Client: What surface does the binder cover on this target, a MORN repeat variant from Flavobacteriaceae?

Consultant: A face of beta strands, where aromatic and aliphatic side chains lie among polar and positively charged ones. All structures and binding effects here come from prediction rather than measurement.

Client: The target sequence is: MKTILILSVMMLGMITYAQEVKPKFDQLKDGTIEATYFHENGTIAQKGFFMNKKRHGEWTSFDKKGQKTAIAEFENGQKIGKWFIWNGDKLTEVDYRKNKIASVNTWIDNTAVASNKP

The starting nanobody, numbered sequentially rather than by an antibody scheme, is: DVQLVESGGGLVHPGGSLRLSCAASGRTFLISEIGWFRQAPGKDREFVAAIDWFFGDTYYADSVQGRFTISRDNDKNSVYLQMNSLKPEDTAVYYCAAQLLGSPIYEDGAKIYWGRGTQVTVSS

Structure prediction before any mutation:
């Protein structure tokens, strides 16, 4: 019984770390806003740009160890271009045309595993 | 493949709250977007809420905006729908749905996978 209570308290204490790390926004001359979001441990979670309150340009996401999990591109809030998504040792490459998926490739250790049919 | 299991449905009085959960398993690394749809008796299935898996953007149907909140837990591959201020018209079967990238069975891109649904009944 006492052991269960101790575990509960420790879990709550760990959850409260870094919850108050707020995003940073820097306005550039052309009206573009550079945005940086953080994980609760203070490392960068994602960074990119907004224009007209919509995702614009390159966006990158990171895990809590600082490794990239996605590189993406947006235009006027729409998914465009070539996206790279990392999950473990797998890399998925997605070609977007205005939010529509044109092709998908999946690779292990940056080697092709499949093309459009993973 | 991805499997989606919903839970948390039930009977609640008008004005009450429920929290739905959707646990994803299988090839979850391919999930691009996950969310909730609902279907009331005699009506078409309709969108409720969704969250982008990569960057966390949330989307809501107008009928639930301000009352429902979608969230996710990356460590548990789970998505939650907090439903507040429930109304009788929210009565429906709620389905978890996931859009995948690069499914092995896709010939032309993304496919949507559906859970079995969980019943929500708002009644006096």
């Amino acid at each position: 019984m006492k052991t269960i209570l101790i575990l509960s308290v420790m879990m709550l204490g760990m959850i409260t770390y870094a919850q108050e790390v707020k995003p940073k926004f820097d306005q550039l001359k052309d009206g573009t806003i550079e945005a940086t979001y953080f994980h609760e441990n203070g490392t960068i979670a994602q960074k990119g740009f907004f224009m007209n309150k919509k995702r614009h340009g390159e966006w990158t996401s990171f895990d809590k160890k600082g490794q990239k999990t996605a590189i993406a591109e947006f235009e006027n809030g729409q998914k465009i271009g070539k996206w790279f998504i990392w999950n473990g040792d797998k890399l998925t490459e997605v070609d977007y045309r205005k939010n529509k998926i044109a092709s998908v490739n999946t690779w292990i250790d940056n080697t092709a595993v499949a093309s459009n049919k993973p | 493949d991805v499997q989606l299991v919903e839970s948390g449905g039930g009977l609640v009085h008008p004005g009450g709250s429920l929290r739905l959960s959707c646990a994803a398993s299988g090839r979850t690394f391919l999930i691009s977007e996950i969310g909730w749809f609902r279907q009331a008796p005699g009506k078409d299935r309709e969108f409720v809420a969704a969250i982008d898996w990569f960057f966390g953007d949330t989307y809501y149907a107008d009928s639930v905006q301000g009352r429902f909140t979608i969230s996710r837990d990356n460590d548990k591959n789970s998505v939650y729908l907090q439903m507040n201020s429930l109304k009788p018209e929210d009565t429906a079967v709620y389905y978890c749905a996931a859009q995948l990238l690069g499914s092995p069975i896709y010939e032309d891109g993304a496919k949507i996978y559906w859970g079995r649904g969980t019943q929500v009944t708002v009644s006096s």

What does F29Y/Y106S, in the binder's CDR1 and CDR3, do?

Consultant: Predicted binding is about unchanged, so the start remains the parent sequence. Binder Y29 rests against target N87 and K90 as F29 does, apparently gaining nothing from its hydroxyl. Binder position 106 has no lasting contact either way.

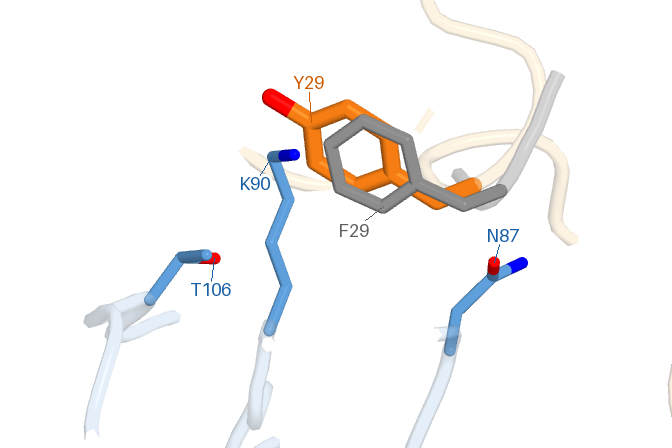
F29Y beside target N87, K90 and T106, with the old side chain gray, the new one orange and target residues blue. In every panel, a dashed line is a polar contact in that particular model; a bond that most other predictions lack is treated as absent in the text.

Client: And L101W, in CDR3?

Consultant: It is expected to reduce affinity. Binder L101 lies against target V94 and I101, a hydrophobic patch suited to leucine. Tryptophan may be too bulky, though its placement is too uncertain to tell.

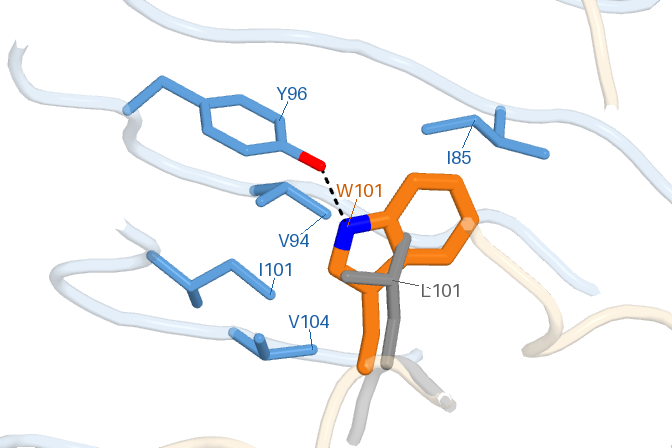
L101W with target I85, V94, Y96, I101 and V104.

Client: What about L30E, in CDR1?

Consultant: The score hardly moves, and the parent sequence stays. Binder L30 has no regular partner, while glutamate forms a salt bridge with target K90 in a shifted pose. The cost of stripping water from those charges may cancel the gain.

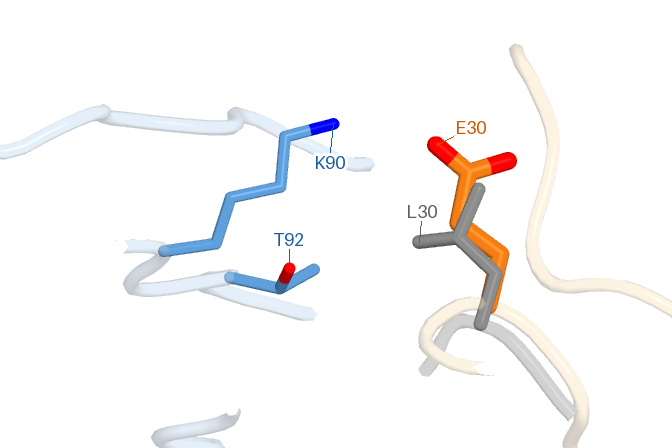
L30E with target K90 and T92.

Client: How does F54L/S103D, in CDR2 and CDR3, fare?

Consultant: The modelled interface deteriorates. Binder F54 packs against target W83 and I85, while binder S103 has no steady contact. Losing the aromatic ring is a plausible cause, but the edits come together and the variant has no reliable pose.

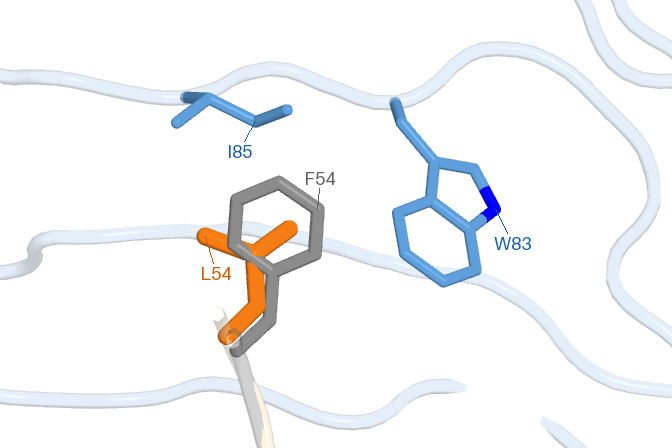
F54L with target W83 and I85.

Client: And L30S?

Consultant: Predicted binding is stronger, and this becomes the parent sequence. Neither leucine nor serine holds a target contact here. The binder shifts, however, so its E33 forms a salt bridge with target K79 and its D57 packs against target R55. The benefit therefore seems indirect.

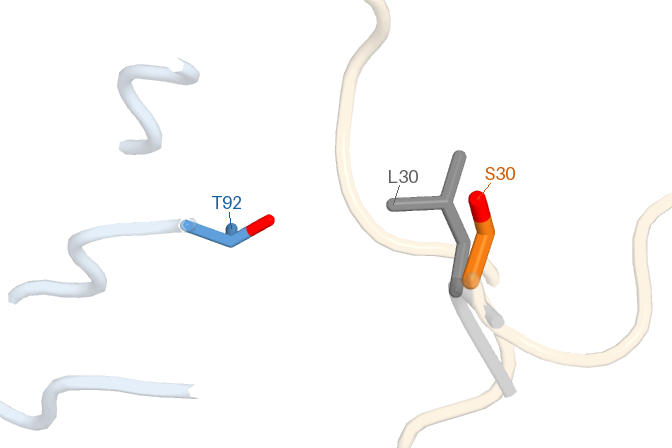
L30S near target T92.

Client: What comes of S30I/P104D, in CDR1 and CDR3?

Consultant: It is superior by the score, and both edits carry forward. Unlike serine, binder I30 offers a branched hydrophobic surface to target I85 and N87. The pose moves, and binder F29 loses its packing on target N87 and K90. Binder position 104 has no steady contact before or after, but neither edit can take sole credit.

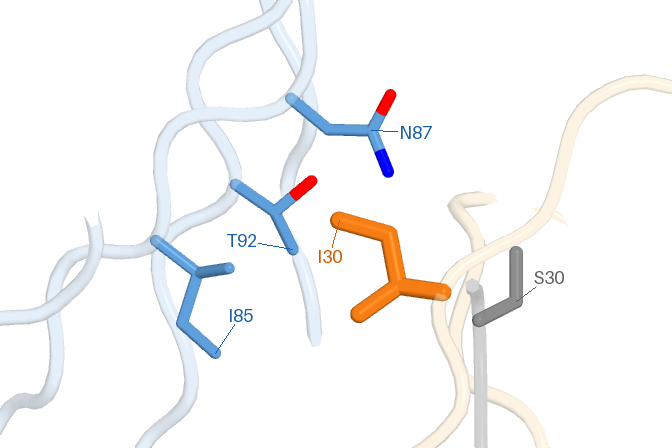
S30I with target I85, N87 and T92.

Client: And L100P/S103E, both in CDR3?

Consultant: The pair is predicted to destabilize the complex. The pose changes, but neither binder position engages the target consistently, before or after. Proline might distort the loop; the contacts give no explanation.

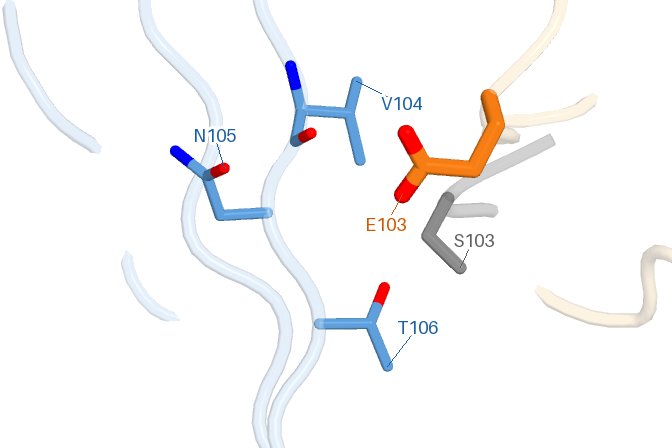
S103E near target V104, N105 and T106.

Client: What about shortening glutamates in CDR1 and CDR3 with E33D/E107D?

Consultant: Predicted binding is much weaker. Binder D33 keeps the salt bridge that E33 makes with target K79, and binder position 107 still lacks a partner. The pose shifts, but these contacts don't account for the loss.

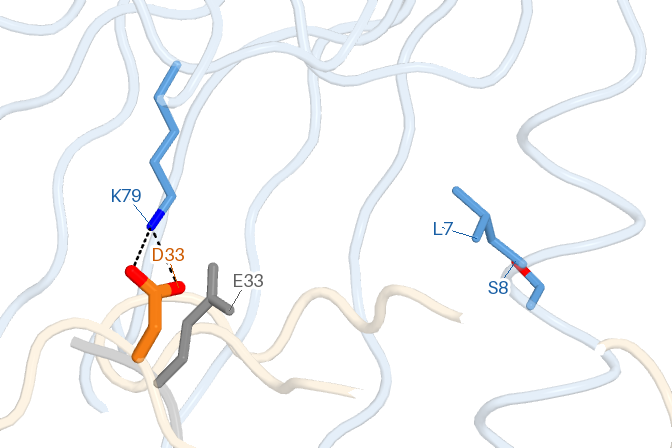
E33D with target L7, S8 and K79.

Client: How about Q99T/I112L, in CDR3?

Consultant: The modelled interface deteriorates sharply, with no dependable pose. In the parent sequence, binder Q99 only grazes target I101 and binder I112 has no stable contact. They may support the loop's shape, which changes in side-chain branching could disturb.

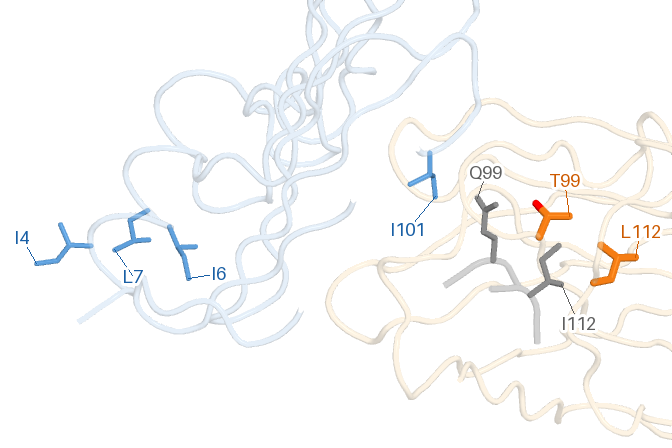
Q99T/I112L with target I4, I6, L7 and I101.

Client: And F55Q, in CDR2?

Consultant: It is expected to reduce affinity greatly. Binder F55 nestles among target Q46, R55, W59, T60, S61, A72, F74 and W83, with backbone hydrogen bonds to Q46 and R55. The variant cannot be placed confidently, but flexible, polar glutamine probably fills this aromatic-lined site poorly.

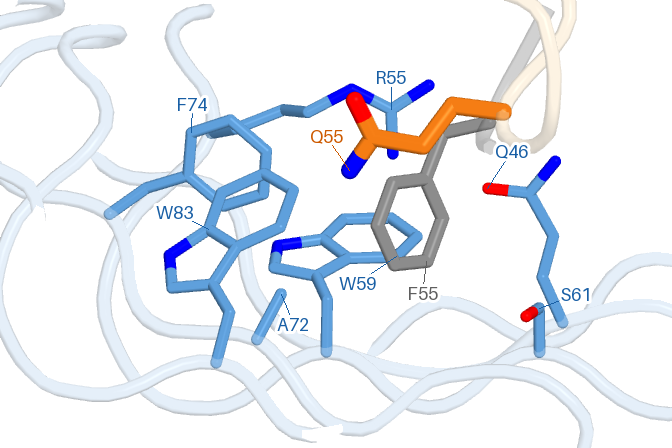
F55Q laid onto the earlier design's pose, with target Q46, R55, W59, S61, A72, F74 and W83.

Client: What does D57K/G109D, in CDR2 and CDR3, do?

Consultant: It is far inferior by the score and yields no trustworthy pose. Binder D57 packs against target R55 and forms a salt bridge with it, so lysine could turn attraction into repulsion. Binder G109 has no regular contact, but losing its flexibility may also matter.

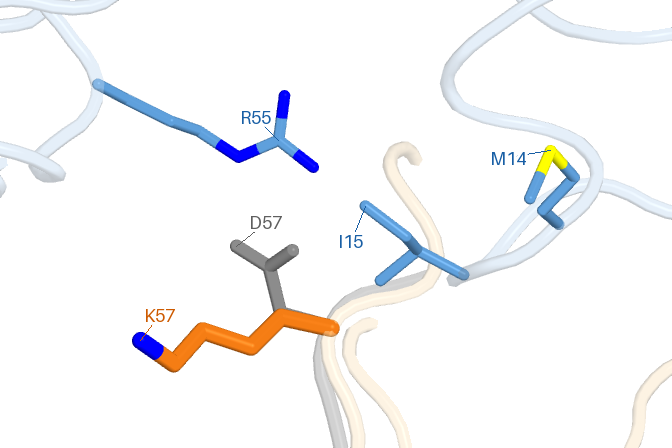
D57K with target M14, I15 and R55.

Client: And D108L, in CDR3?

Consultant: Predicted binding is weaker. Binder D108 just brushes target I101, and leucine finds no lasting contact in the shifted pose. So slight a contact hardly explains the drop.

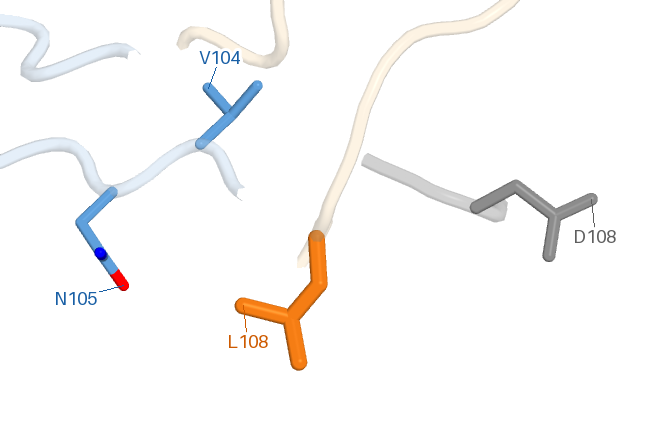
D108L near target V104 and N105, with the old binder laid onto the new pose.

Client: What about D57E, which keeps the charge?

Consultant: It is predicted to destabilize the complex. Binder E57 retains the salt bridge to target R55 but loses aspartate's packing against it. The pose shifts, and binder F55 picks up target A70. Side-chain length apparently matters as well as charge.

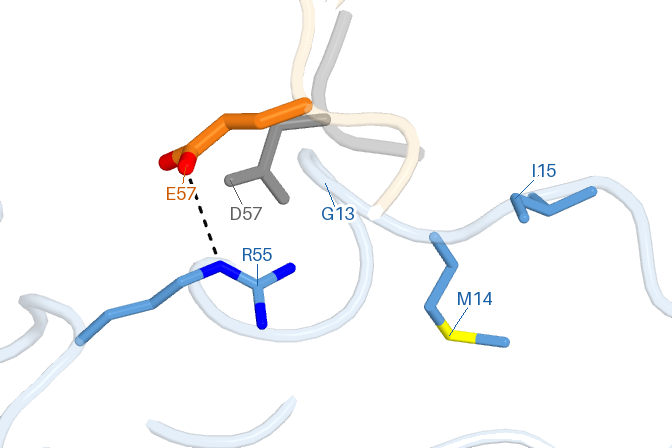
D57E with target G13, M14, I15 and R55.

Client: And E33K/F55W, in CDR1 and CDR2?

Consultant: The modelled interface deteriorates badly, leaving the pose uncertain. Lysine replaces binder E33, the acidic partner of target K79, while tryptophan may overfill the site binder F55 occupies by target W59, F74 and W83. Either or both could be responsible.

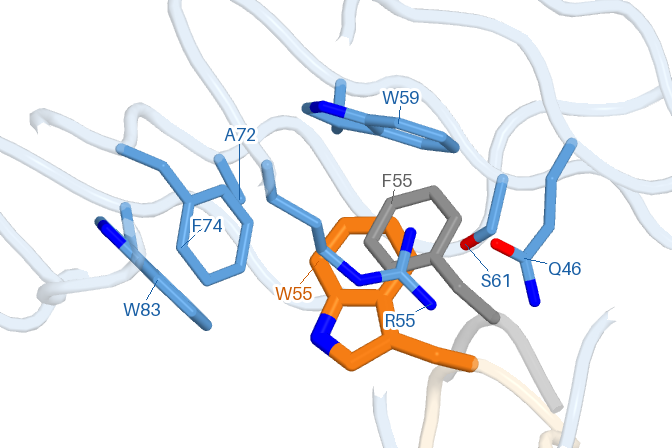
F55W with target Q46, R55, W59, S61, A72, F74 and W83.

Client: How does F29L/Y106F, in CDR1 and CDR3, fare?

Consultant: Predicted binding is far weaker. Binder position 29 only skims target N87 with either side chain, and binder position 106 stays without a steady contact. The pose moves, but the contacts leave the loss unexplained.

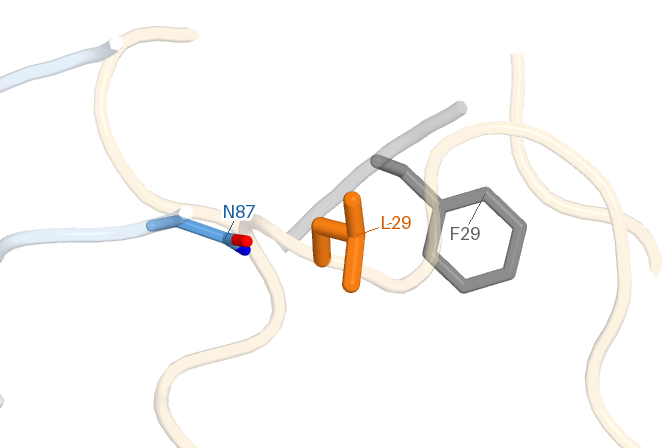
F29L beside target N87, with the old binder laid onto the new pose.

Client: And I30L/G102Q, in CDR1 and CDR3?

Consultant: It is expected to enhance affinity, and becomes the parent sequence. Binder position 30 trades packing on target I85 and N87 for a light touch on T92 and T106. Binder Q102 grazes target I101 and V104, where glycine grazes V104 and T106.

As the pose shifts, binder F29 regains target N87 and K90, and binder L101 packs against target V104. That packing may outweigh losing binder E33's salt bridge to target K79 and binder F55's backbone hydrogen bond to target R55. The edits' separate contributions are unknown.

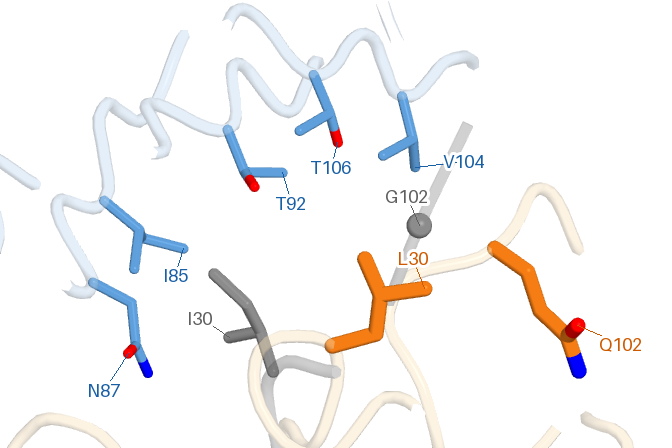
I30L/G102Q with target I85, N87, T92, V104 and T106.

Client: Which design is best overall?

Consultant: That last variant: DVQLVESGGGLVHPGGSLRLSCAASGRTFLISEIGWFRQAPGKDREFVAAIDWFFGDTYYADSVQGRFTISRDNDKNSVYLQMNSLKPEDTAVYYCAAQLLQSDIYEDGAKIYWGRGTQVTVSS

With position 30 back to leucine, it differs from the start only by G102Q/P104D. It is far superior by the score, and its interface is predicted with moderate confidence.

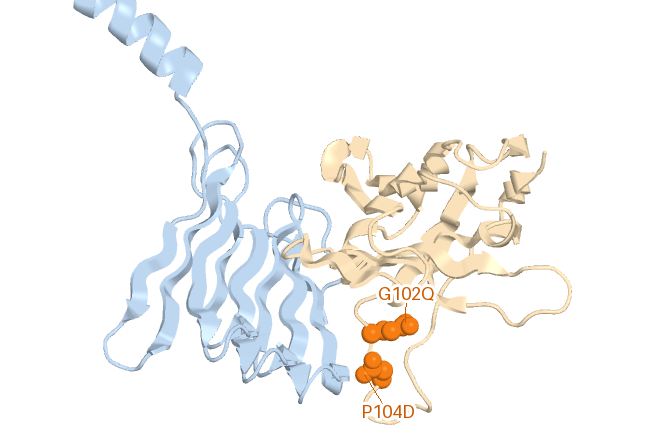
The final complex, with the target pale blue, the binder pale orange and side chains that differ from the start as orange spheres.

Client: So what does this target want from a binder?

Consultant: The predictions favor phenylalanine at binder position 55, among target W59, F74 and W83, and probably at 54, against target W83 and I85. They favor aspartates at binder 52 and 57, facing target K79 and R55, although 52 is never varied. Binder 29 suits an aromatic ring beside target N87 and K90, and binder 101 a leucine against target V94 and V104.

They also favor the final CDR3 arrangement, with Q102 and D104. There, binder S103, D104 and I105 hydrogen-bond to the backbone of target I101, D104 packs against target K100, and I105 lies against target R97, K100 and A102.

Avoid glutamine at binder 55, tryptophan at 101, glutamate at 57 and leucine at 108. Placing lysine opposite the target's positive charges also looks unfavorable, though that evidence comes from paired edits. An added salt bridge need not improve predicted binding, and positions with little target contact are not automatically safe to change.